Interface mutations in a nanobody against a Eubacteriales HEPN domain-containing protein

The nanobody covers a helical surface of a HEPN domain-containing protein from Eubacteriales. Segments from near both ends of the target chain form this surface, which mixes hydrophobic side chains with polar and charged ones. All structures and mutational effects described here are inferred by computation, not measured.

Target sequence: MIKNNYLDIAKNDLAYLESVLASGNTFYNQLAVQCQQVAEKYLKGYLEACFLDEDVSDLLRKHNMKKIASRMNSWKPELSLDTVGLAYLTDFYYDARYPGDDFYTVTKEDFEKCQSIMYDTISKLNELPIN

Starting nanobody sequence: QVQLQESGGGLVQAGGSLRLSCTTSGFKSRIAVVSWFRQAPGEEREFVGAISLFTGVTDYADSVKGRFTISRDNAKNTFYLQMNSLKTEDTAVYYCAAGYNFYLRDAESYDYWGQGTQVTVSS

This is the structural model for those sequences.
Amino acid sequence: MIKNNYLDIAKNDLAYLESVLASGNTFYNQLAVQCQQVAEKYLKGYLEACFLDEDVSDLLRKHNMKKIASRMNSWKPELSLDTVGLAYLTDFYYDARYPGDDFYTVTKEDFEKCQSIMYDTISKLNELPIN
Amino acid sequence: QVQLQESGGGLVQAGGSLRLSCTTSGFKSRIAVVSWFRQAPGEEREFVGAISLFTGVTDYADSVKGRFTISRDNAKNTFYLQMNSLKTEDTAVYYCAAGYNFYLRDAESYDYWGQGTQVTVSS
């Protein structure tokens, strides 16, 4: 059962994404958006769990992962979140989902980069103590 | 230092079963997937299946779906490939590999490899 918090929802979203990939899905726009969503929810999950002495309420409302990660890095420099990669991944929140001048057709190579950034972020966050 | 070592290969009759083991050590936190590949003589390495280290989600090549199962010993650094209903076409050297993205089915995308174990399926 999925608990009502960002980290538990993020873990469920990751399992969903990996199950979709295992079925042979190649809808790279939607897959890249899922990478973005997983990374954002993981960041927010760790904000909720591990940054209890900080004012995180404003960050929990943001979708700009560069800003979220930059703030987390300022509080815990050893975390070393990839703010450049997360800025790249943030763009897929809109650019892969909506028509317009910024619309982007995601290639397999682009998706692999999105996935790499997502896993790098998760692995760094997982080094933080939850309890 | 990341290390993988396969064991459990051997000779088996068609229709039989065999379980391969991949013992791992030195895994870094960024390793996301353990995969099995196989290589028959004169062929390229072929993807067999994978398991996500983050979620336990598994992925299999069509040729082995329903016959092969990948599992992990949670308390230990061992991954298994259970092979059932074996066919002569399954004869190959089997390799375990570790990589950084679950999506990776191409052998060239994996950084860490075991030495391989021979599986021979006789008719």
């Amino acid at each position: 059962m999925i608990k009502n918090n960002y980290l538990d929802i993020a873990k469920n979203d990751l399992a969903y994404l990996e199950s979709v990939l295992a079925s042979g899905n190649t809808f790279y726009n939607q897959l890249a958006v899922q990478c973005q969503q997983v990374a954002e929810k993981y960041l927010k999950g760790y904000l909720e769990a591990c940054f209890l002495d900080e004012d995180v309420s404003d960050l929990l409302r943001k979708h700009n992962m560069k800003k979220i990660a930059s703030r987390m890095n300022s509080w815990k420099p050893e975390l070393s979140l990839d703010t450049v990669g997360l800025a790249y991944l943030t763009d897929f929140y809109y650019d892969a989902r909506y028509p317009g001048d910024d619309f982007y057709t995601v290639t397999k190579e682009d998706f692999e980069k999105c996935q790499s950034i997502m896993y790098d972020t998760i692995s760094k966050l997982n080094e933080l103590p939850i309890n | 230092q990341v290390q993988l070592q396969e064991s459990g290969g051997g000779l088996v009759q068609a229709g039989g079963s065999l379980r391969l083991s991949c013992t791992t050590s030195g895994f870094k936190s960024r390793i996301a997937v353990v995969s099995w590949f196989r290589q028959a003589p004169g062929e390229e390495r072929e993807f067999v299946g994978a398991i996500s280290l983050f979620t336990g989600v598994t992925d299999y090549a069509d040729s082995v779906k329903g016959r092969f199962t990948i599992s992990r010993d949670n308390a230990k650094n061992t991954f298994y490939l259970q092979m059932n209903s074996l066919k002569t076409e399954d004869t190959a050297v089997y390799y375990c590999a570790a990589g950084y993205n679950f999506y990776l089915r191409d052998a060239e995308s994996y950084d860490y490899w075991g030495q391989g174990t021979q599986v021979t399926v006789s008719s």

Numbering runs sequentially along each chain, without an antibody scheme. In the starting nanobody's CDR1, S29 hydrogen-bonds to target E127, R30 forms a salt bridge with target D120, and A32 rests on target Y119. In CDR2, S52 and T55 hydrogen-bond to target E18, while F54, T55, V57 and D59 together cover target L14, A15, E18, A22, Y119 and I122. In CDR3, N101, F102 and Y103 meet target Q115, E18 and L21, respectively. All mutations are in the nanobody, and each mutant is built on and compared with the incumbent, the best design so far.

The first mutant assessed is R30→G + L53→T, and its predicted binding is stronger than that of the starting design. Glycine gives up the salt bridge and only grazes target Y119, D120 and S123, but binder S29 now hydrogen-bonds to target D120, and binder N101 reaches target E112. Position 53 in CDR2 has no consistent contact before or after. Removing the arginine may let CDR1 settle more favorably, although the two mutations cannot be credited separately. Both are carried forward.

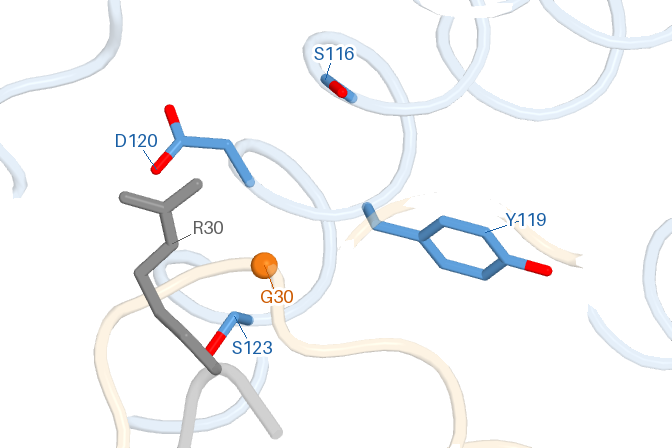
R30→G is shown with the old side chain in gray, the new residue in orange, and target S116, Y119, D120 and S123 in blue. Throughout, dashed lines are the polar contacts of just the one model drawn; the description keeps to bonds found in a majority of the models.

The S52→K mutant is predicted to bind far less tightly than the incumbent. Serine offers a hydrogen bond from CDR2 to target E18, and the mutant has no reliably modelled binding position. Although lysine complements the glutamate's charge, it is probably too long for this space.

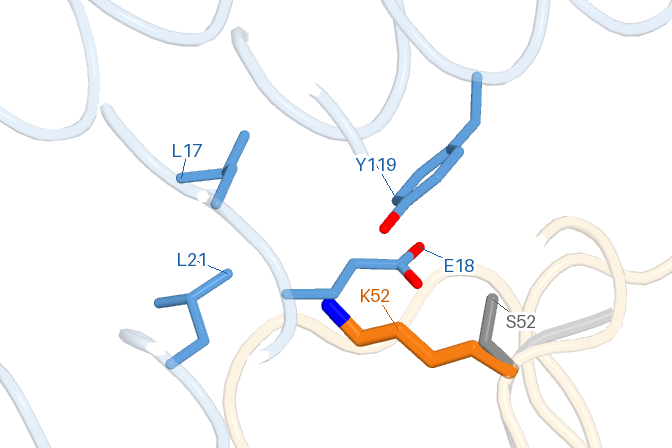
S52→K is laid onto the incumbent's pose beside target L17, E18, L21 and Y119.

With G30→R + F102→P, the nanobody is expected to rank far below the incumbent as a binder. Binder G30 lies lightly against the target, whereas binder F102 presses on target E18 and L21 and makes a backbone hydrogen bond to target Q115. Proline lacks both the aromatic ring and a backbone amide hydrogen, which makes it a plausible cause. However, the mutant's placement is uncertain, and this pair alone cannot separate the effects.

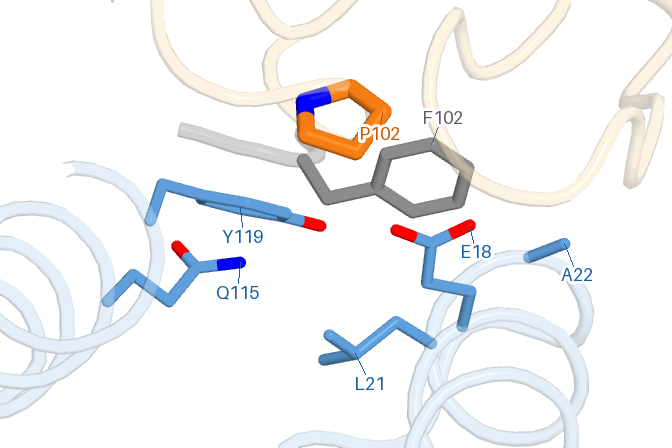
F102→P is shown with target E18, L21, A22, Q115 and Y119.

For F54→K, computed binding is far weaker than that of the incumbent. The CDR2 phenylalanine lies against target Y119, I122 and S123, a largely hydrophobic patch. No dependable complex emerges with lysine, which presumably loses the ring's packing and brings a charge that is costly to bury.

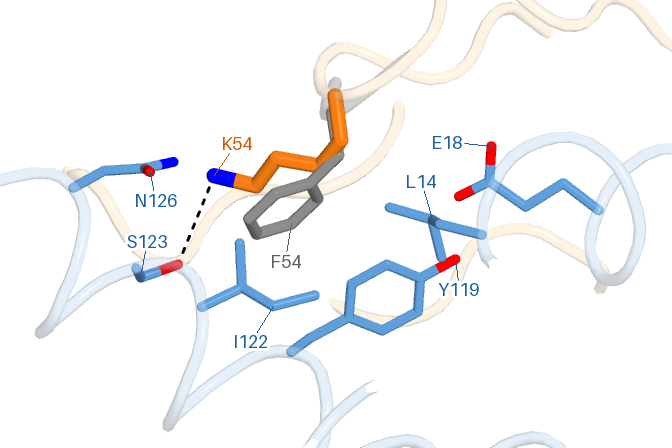
F54→K is shown among target L14, E18, Y119, I122, S123 and N126.

The F102→Y mutant is modelled to bind about as tightly as the incumbent. Tyrosine keeps the contact with target E18, but trades target L21 and the backbone bond to Q115 for target A22 and Y119. Nearby, binder N101 gains a hydrogen bond to target Q115, binder Y103 meets target L21, and binder L104 leaves target A22. These exchanges appear to balance, suggesting that either ring fits. F102 is retained.

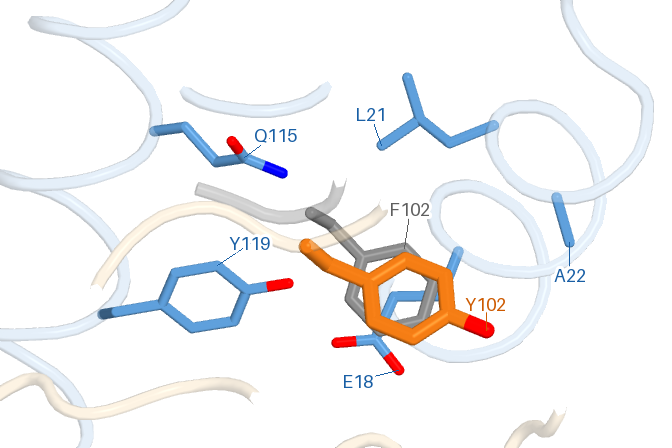
F102→Y is shown beside target E18, L21, A22, Q115 and Y119.

With T55→K, the predicted ranking falls far below the incumbent. In CDR2, threonine nestles against target L14, A15 and E18 and hydrogen-bonds to the glutamate. The mutant cannot be placed with confidence, but a long, charged chain seems a poor substitute for a compact residue that supplies both packing and a hydroxyl.

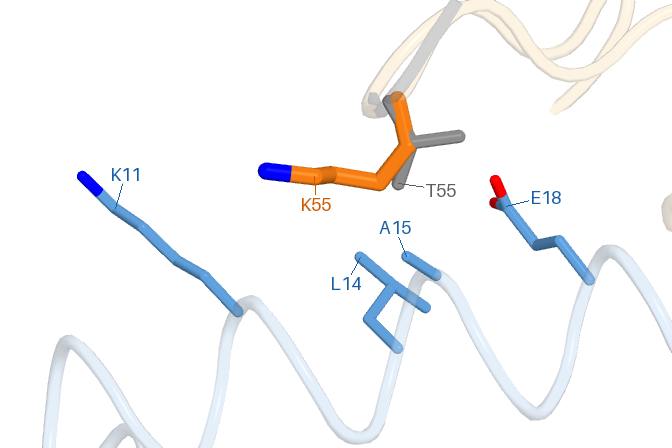
T55→K is shown with target K11, L14, A15 and E18.

In the case of S52→I, predicted binding is far weaker than the incumbent's. Isoleucine cannot reproduce the serine hydroxyl's bond to target E18, and the modelled complex is unreliable. Since lysine also fares badly here, the position appears to need a small polar side chain.

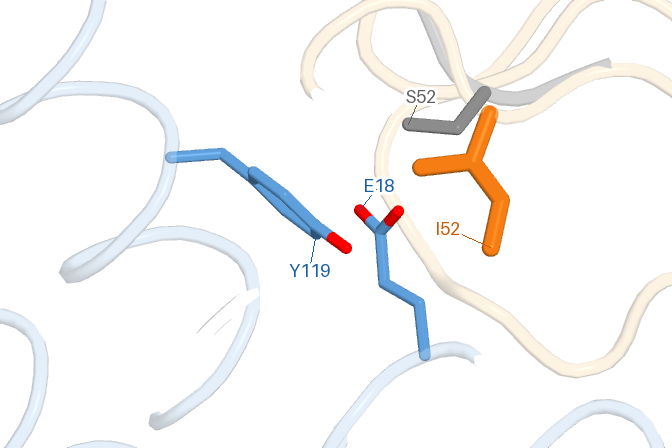
S52→I is laid onto the incumbent's pose next to target E18 and Y119.

The complex with G30→I + Y103→E is computed to be less tight than the incumbent's. Binder Y103 lies against target K108, F111 and E112. Its replacement forms a salt bridge with that lysine but also sits close to the like charge of target E112, which may offset the gain. In CDR1, I30 only brushes target D120 and S123, while binder S29 swaps its hydrogen bond to target D120 for a backbone bond to target S123. Either mutation could account for the decline.

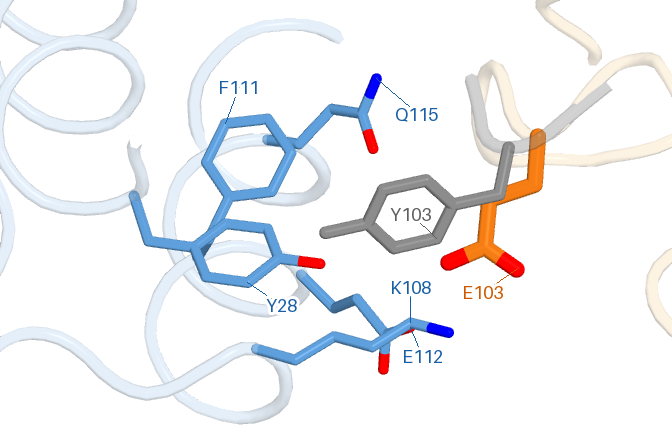
Y103→E is shown with target Y28, K108, F111, E112 and Q115.

With F102→P alone, the nanobody is predicted to rank far below the incumbent. Again no trustworthy placement results, so proline is sufficient for a large loss without arginine at binder position 30. It probably removes the ring's packing against target E18 and L21 and disturbs the backbone that bonds to target Q115.

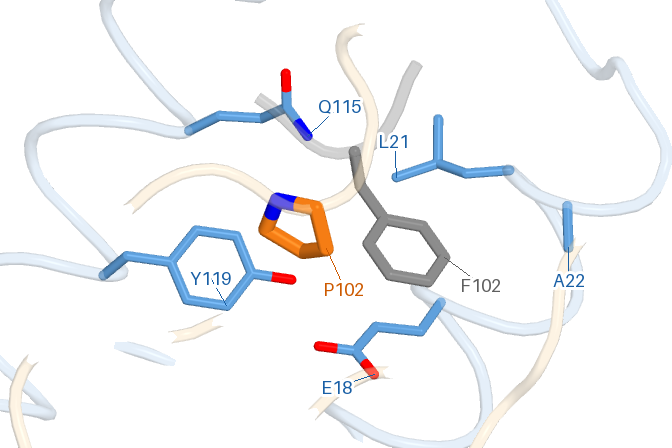
The single mutation F102→P is shown near target E18, L21, A22, Q115 and Y119.

For F102→V + Y103→L, modelled binding is far weaker than that of the incumbent. The two CDR3 rings together span target E18, L21, K108, F111 and E112, and their smaller aliphatic replacements yield no well-defined complex. Hydrophobic character alone thus seems insufficient at one or both positions.

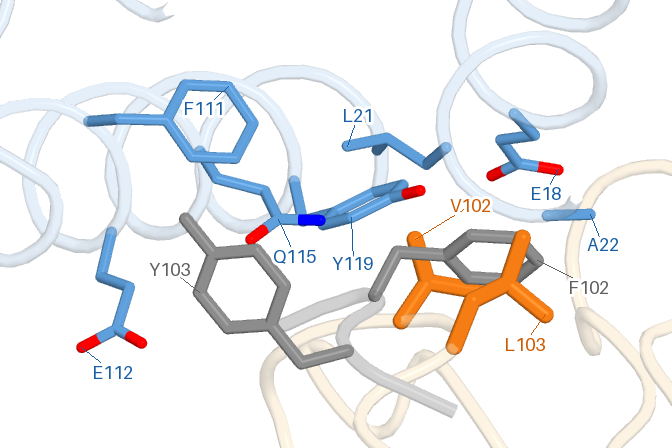
F102→V + Y103→L is shown with target E18, L21, A22, F111, E112, Q115 and Y119.

The G30→R + N101→R mutant is predicted to bind less tightly than the incumbent. In CDR3, arginine keeps the asparagine's contact with target E112 and adds a salt bridge to it. In CDR1, R30 merely skims target S123 and N126, without recovering its original salt bridge. Meanwhile binder S29 loses its hydrogen bond to target D120, and binder F54 parts from target S123. These losses may outweigh the new charge pair, though neither mutation can be blamed alone.

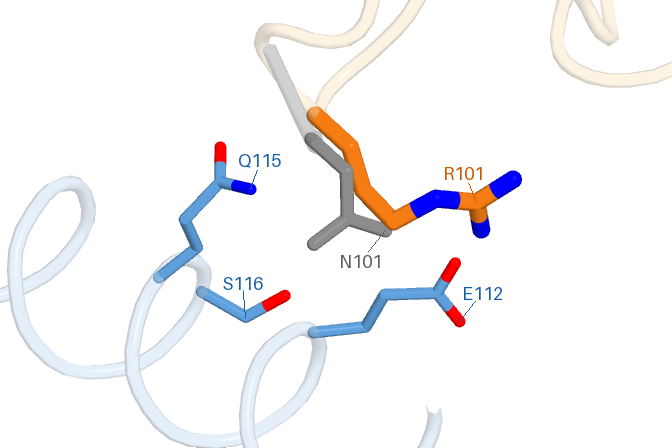
N101→R is shown with target E112, Q115 and S116.

With F102→D, the nanobody is expected to rank far below the incumbent. Its contacts cannot be assigned reliably, but in the incumbent's arrangement aspartate would put a negative charge near target E18 and the nonpolar target L21. Of the replacements tried at this position, only the aromatic tyrosine preserves predicted binding.

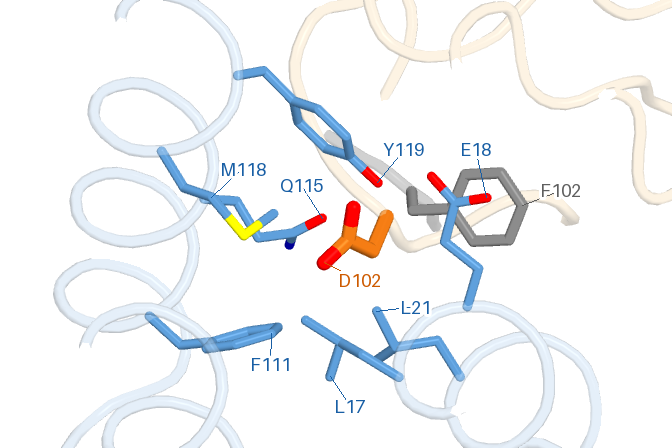
F102→D is laid onto the incumbent's pose among target L17, E18, L21, F111, Q115, M118 and Y119.

For D106→G, computed binding is stronger than that of the incumbent. The CDR3 aspartate forms a salt bridge with target K108, whereas glycine makes no lasting contact. Elsewhere in the loop, N101 gains a hydrogen bond to target Q115 and Y103 reaches target L21. Binder F102 gives up target L21 and its backbone bond to target Q115, and binder L104 leaves target A22. This mixture does not clearly explain the gain, though glycine may allow a more relaxed loop conformation. D106→G is carried forward.

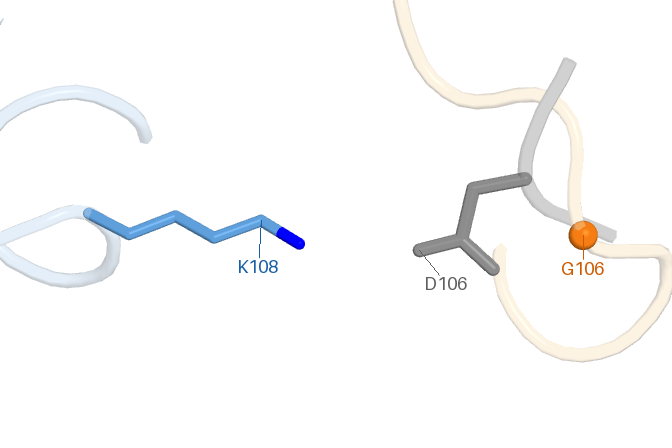
D106→G is shown beside target K108.

The Y103→A mutant is modelled to bind more tightly than the incumbent. In the incumbent, this CDR3 tyrosine covers target L21, F111, E112 and Q115 and hydrogen-bonds to the glutamate. Alanine keeps only the leucine contact, but the neighboring binder F102 regains its backbone bond to target Q115 and settles against target Y119. The smaller residue may therefore help by letting its neighbor seat better. Y103→A is carried forward.

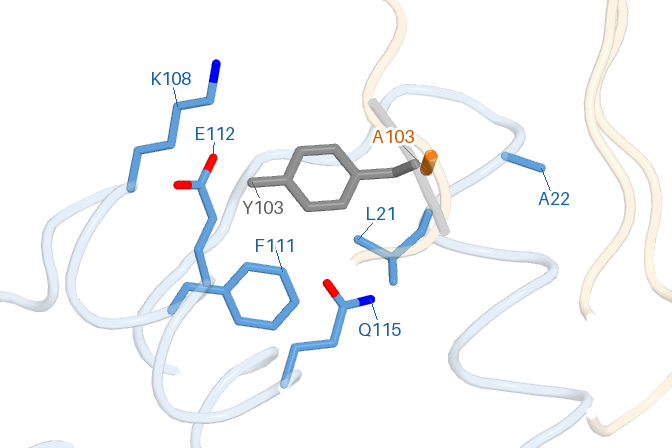
Y103→A is shown with target L21, A22, K108, F111, E112 and Q115.

With F54→M + T55→H, the predicted ranking is far below the incumbent. In CDR2, methionine still touches target Y119 and I122 and exchanges target S123 for L14. Histidine lies against target K11, L14 and A15 and bonds to the lysine's backbone, but lacks threonine's packing and hydrogen bond with target E18. Binder D59 also leaves target A22, binder N101 loses its bond to target Q115, and binder F102 leaves target Y119. The pair appears to unsettle the wider interface, although each mutation's share is unknown.

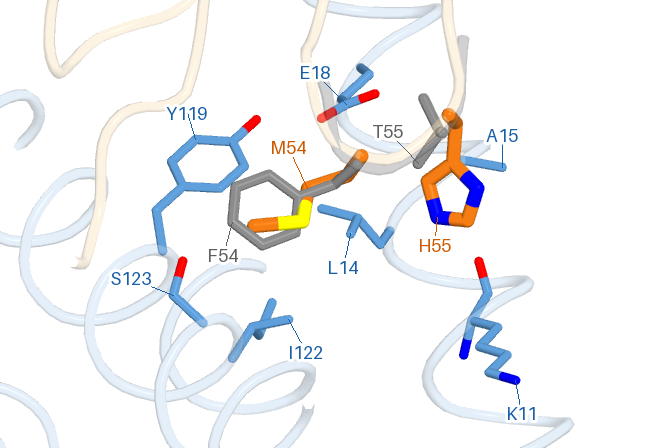
F54→M + T55→H is shown with target K11, L14, A15, E18, Y119, I122 and S123.

In the case of G30→S + Y100→R, predicted binding is weaker than the incumbent's. Binder G30 now makes a backbone hydrogen bond to target S123, which the replacement serine only grazes. In CDR3, Y100 is in faint contact with target S116 and Y119, and arginine just brushes the latter. Binder F54 gains target L14, and binder N101 trades a bond to the backbone of target E112 for one to target S116. Binder S29 loses its bond to target D120, and binder T55 its packing against target E18. Glycine may best suit the close approach of CDR1, but this pair does not isolate that effect.

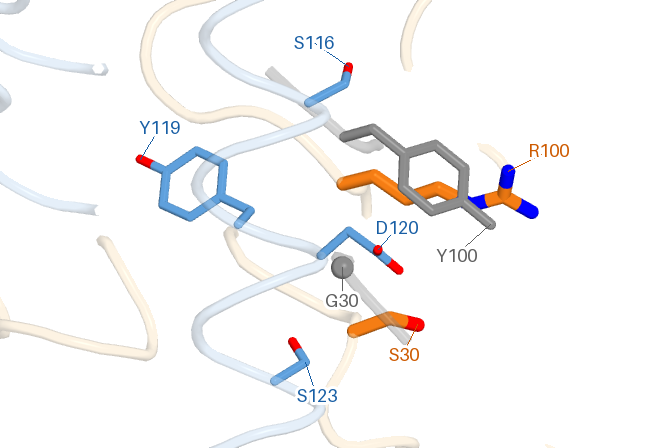
G30→S + Y100→R is shown near target S116, Y119, D120 and S123.

The A32→G mutant is computed to bind less tightly than the incumbent. The CDR1 alanine rests its methyl group on target Y119, which glycine scarcely reaches, and binder T55 also loses its packing against target E18. Even this small side chain appears to fill useful space beside the target's ring, and A32 is retained.

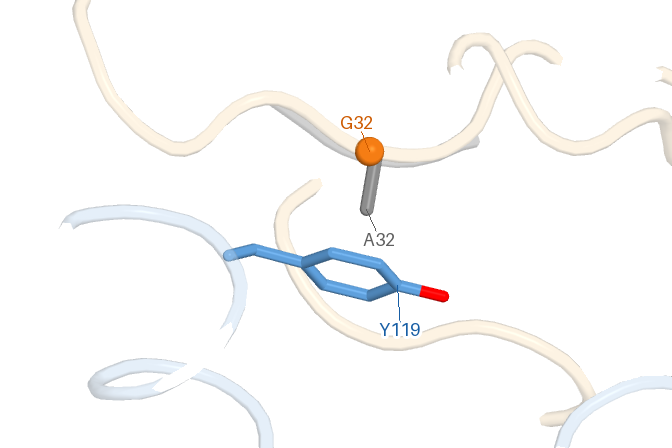
A32→G is shown beside target Y119.

The best design overall carries R30→G + L53→T + Y103→A + D106→G. It is predicted to bind far better than the starting nanobody, and its interface is modelled with confidence.

Final nanobody sequence: QVQLQESGGGLVQAGGSLRLSCTTSGFKSGIAVVSWFRQAPGEEREFVGAISTFTGVTDYADSVKGRFTISRDNAKNTFYLQMNSLKTEDTAVYYCAAGYNFALRGAESYDYWGQGTQVTVSS

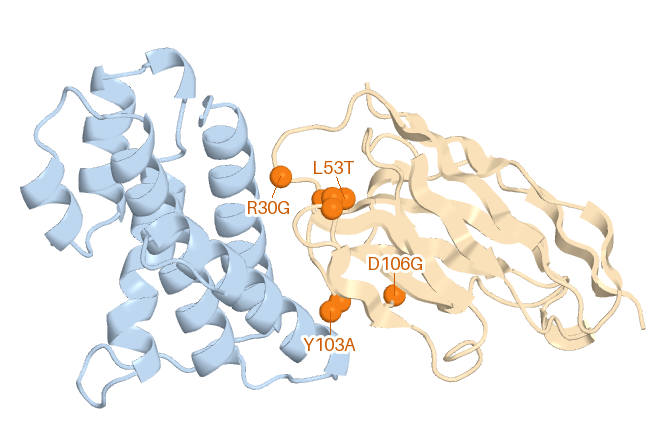
The whole final complex is shown with the target in pale blue, the nanobody in pale orange, and the side chains that differ from the start as orange spheres.

The predictions favor a binder organized around target E18 and Y119. Compact hydroxyl-bearing residues, binder S52 and T55, hydrogen-bond to the glutamate, with binder V57 packed alongside. Binder F54 lays its ring on target Y119, I122 and S123, and binder A32 adds a methyl group against the same tyrosine. Binder position 102 favors an aromatic ring, either phenylalanine or tyrosine, spanning target E18 and Y119. Around this core, binder S29 and G30 hydrogen-bond to target D120 and S123, respectively, and binder N101 to target Q115 and the backbone of target E112.

Small residues are favored at binder positions 103 and 106 and, less certainly, at 30, perhaps because they let the loops seat well. The predictions argue against bulky side chains at binder positions 52 and 55, lysine at 54, proline or aspartate at 102, and removal of the methyl group at 32. Salt bridges at the edge of the site are a poor guide to predicted binding: mutants that add them rank lower, and the best design does without those once made by binder R30 and D106.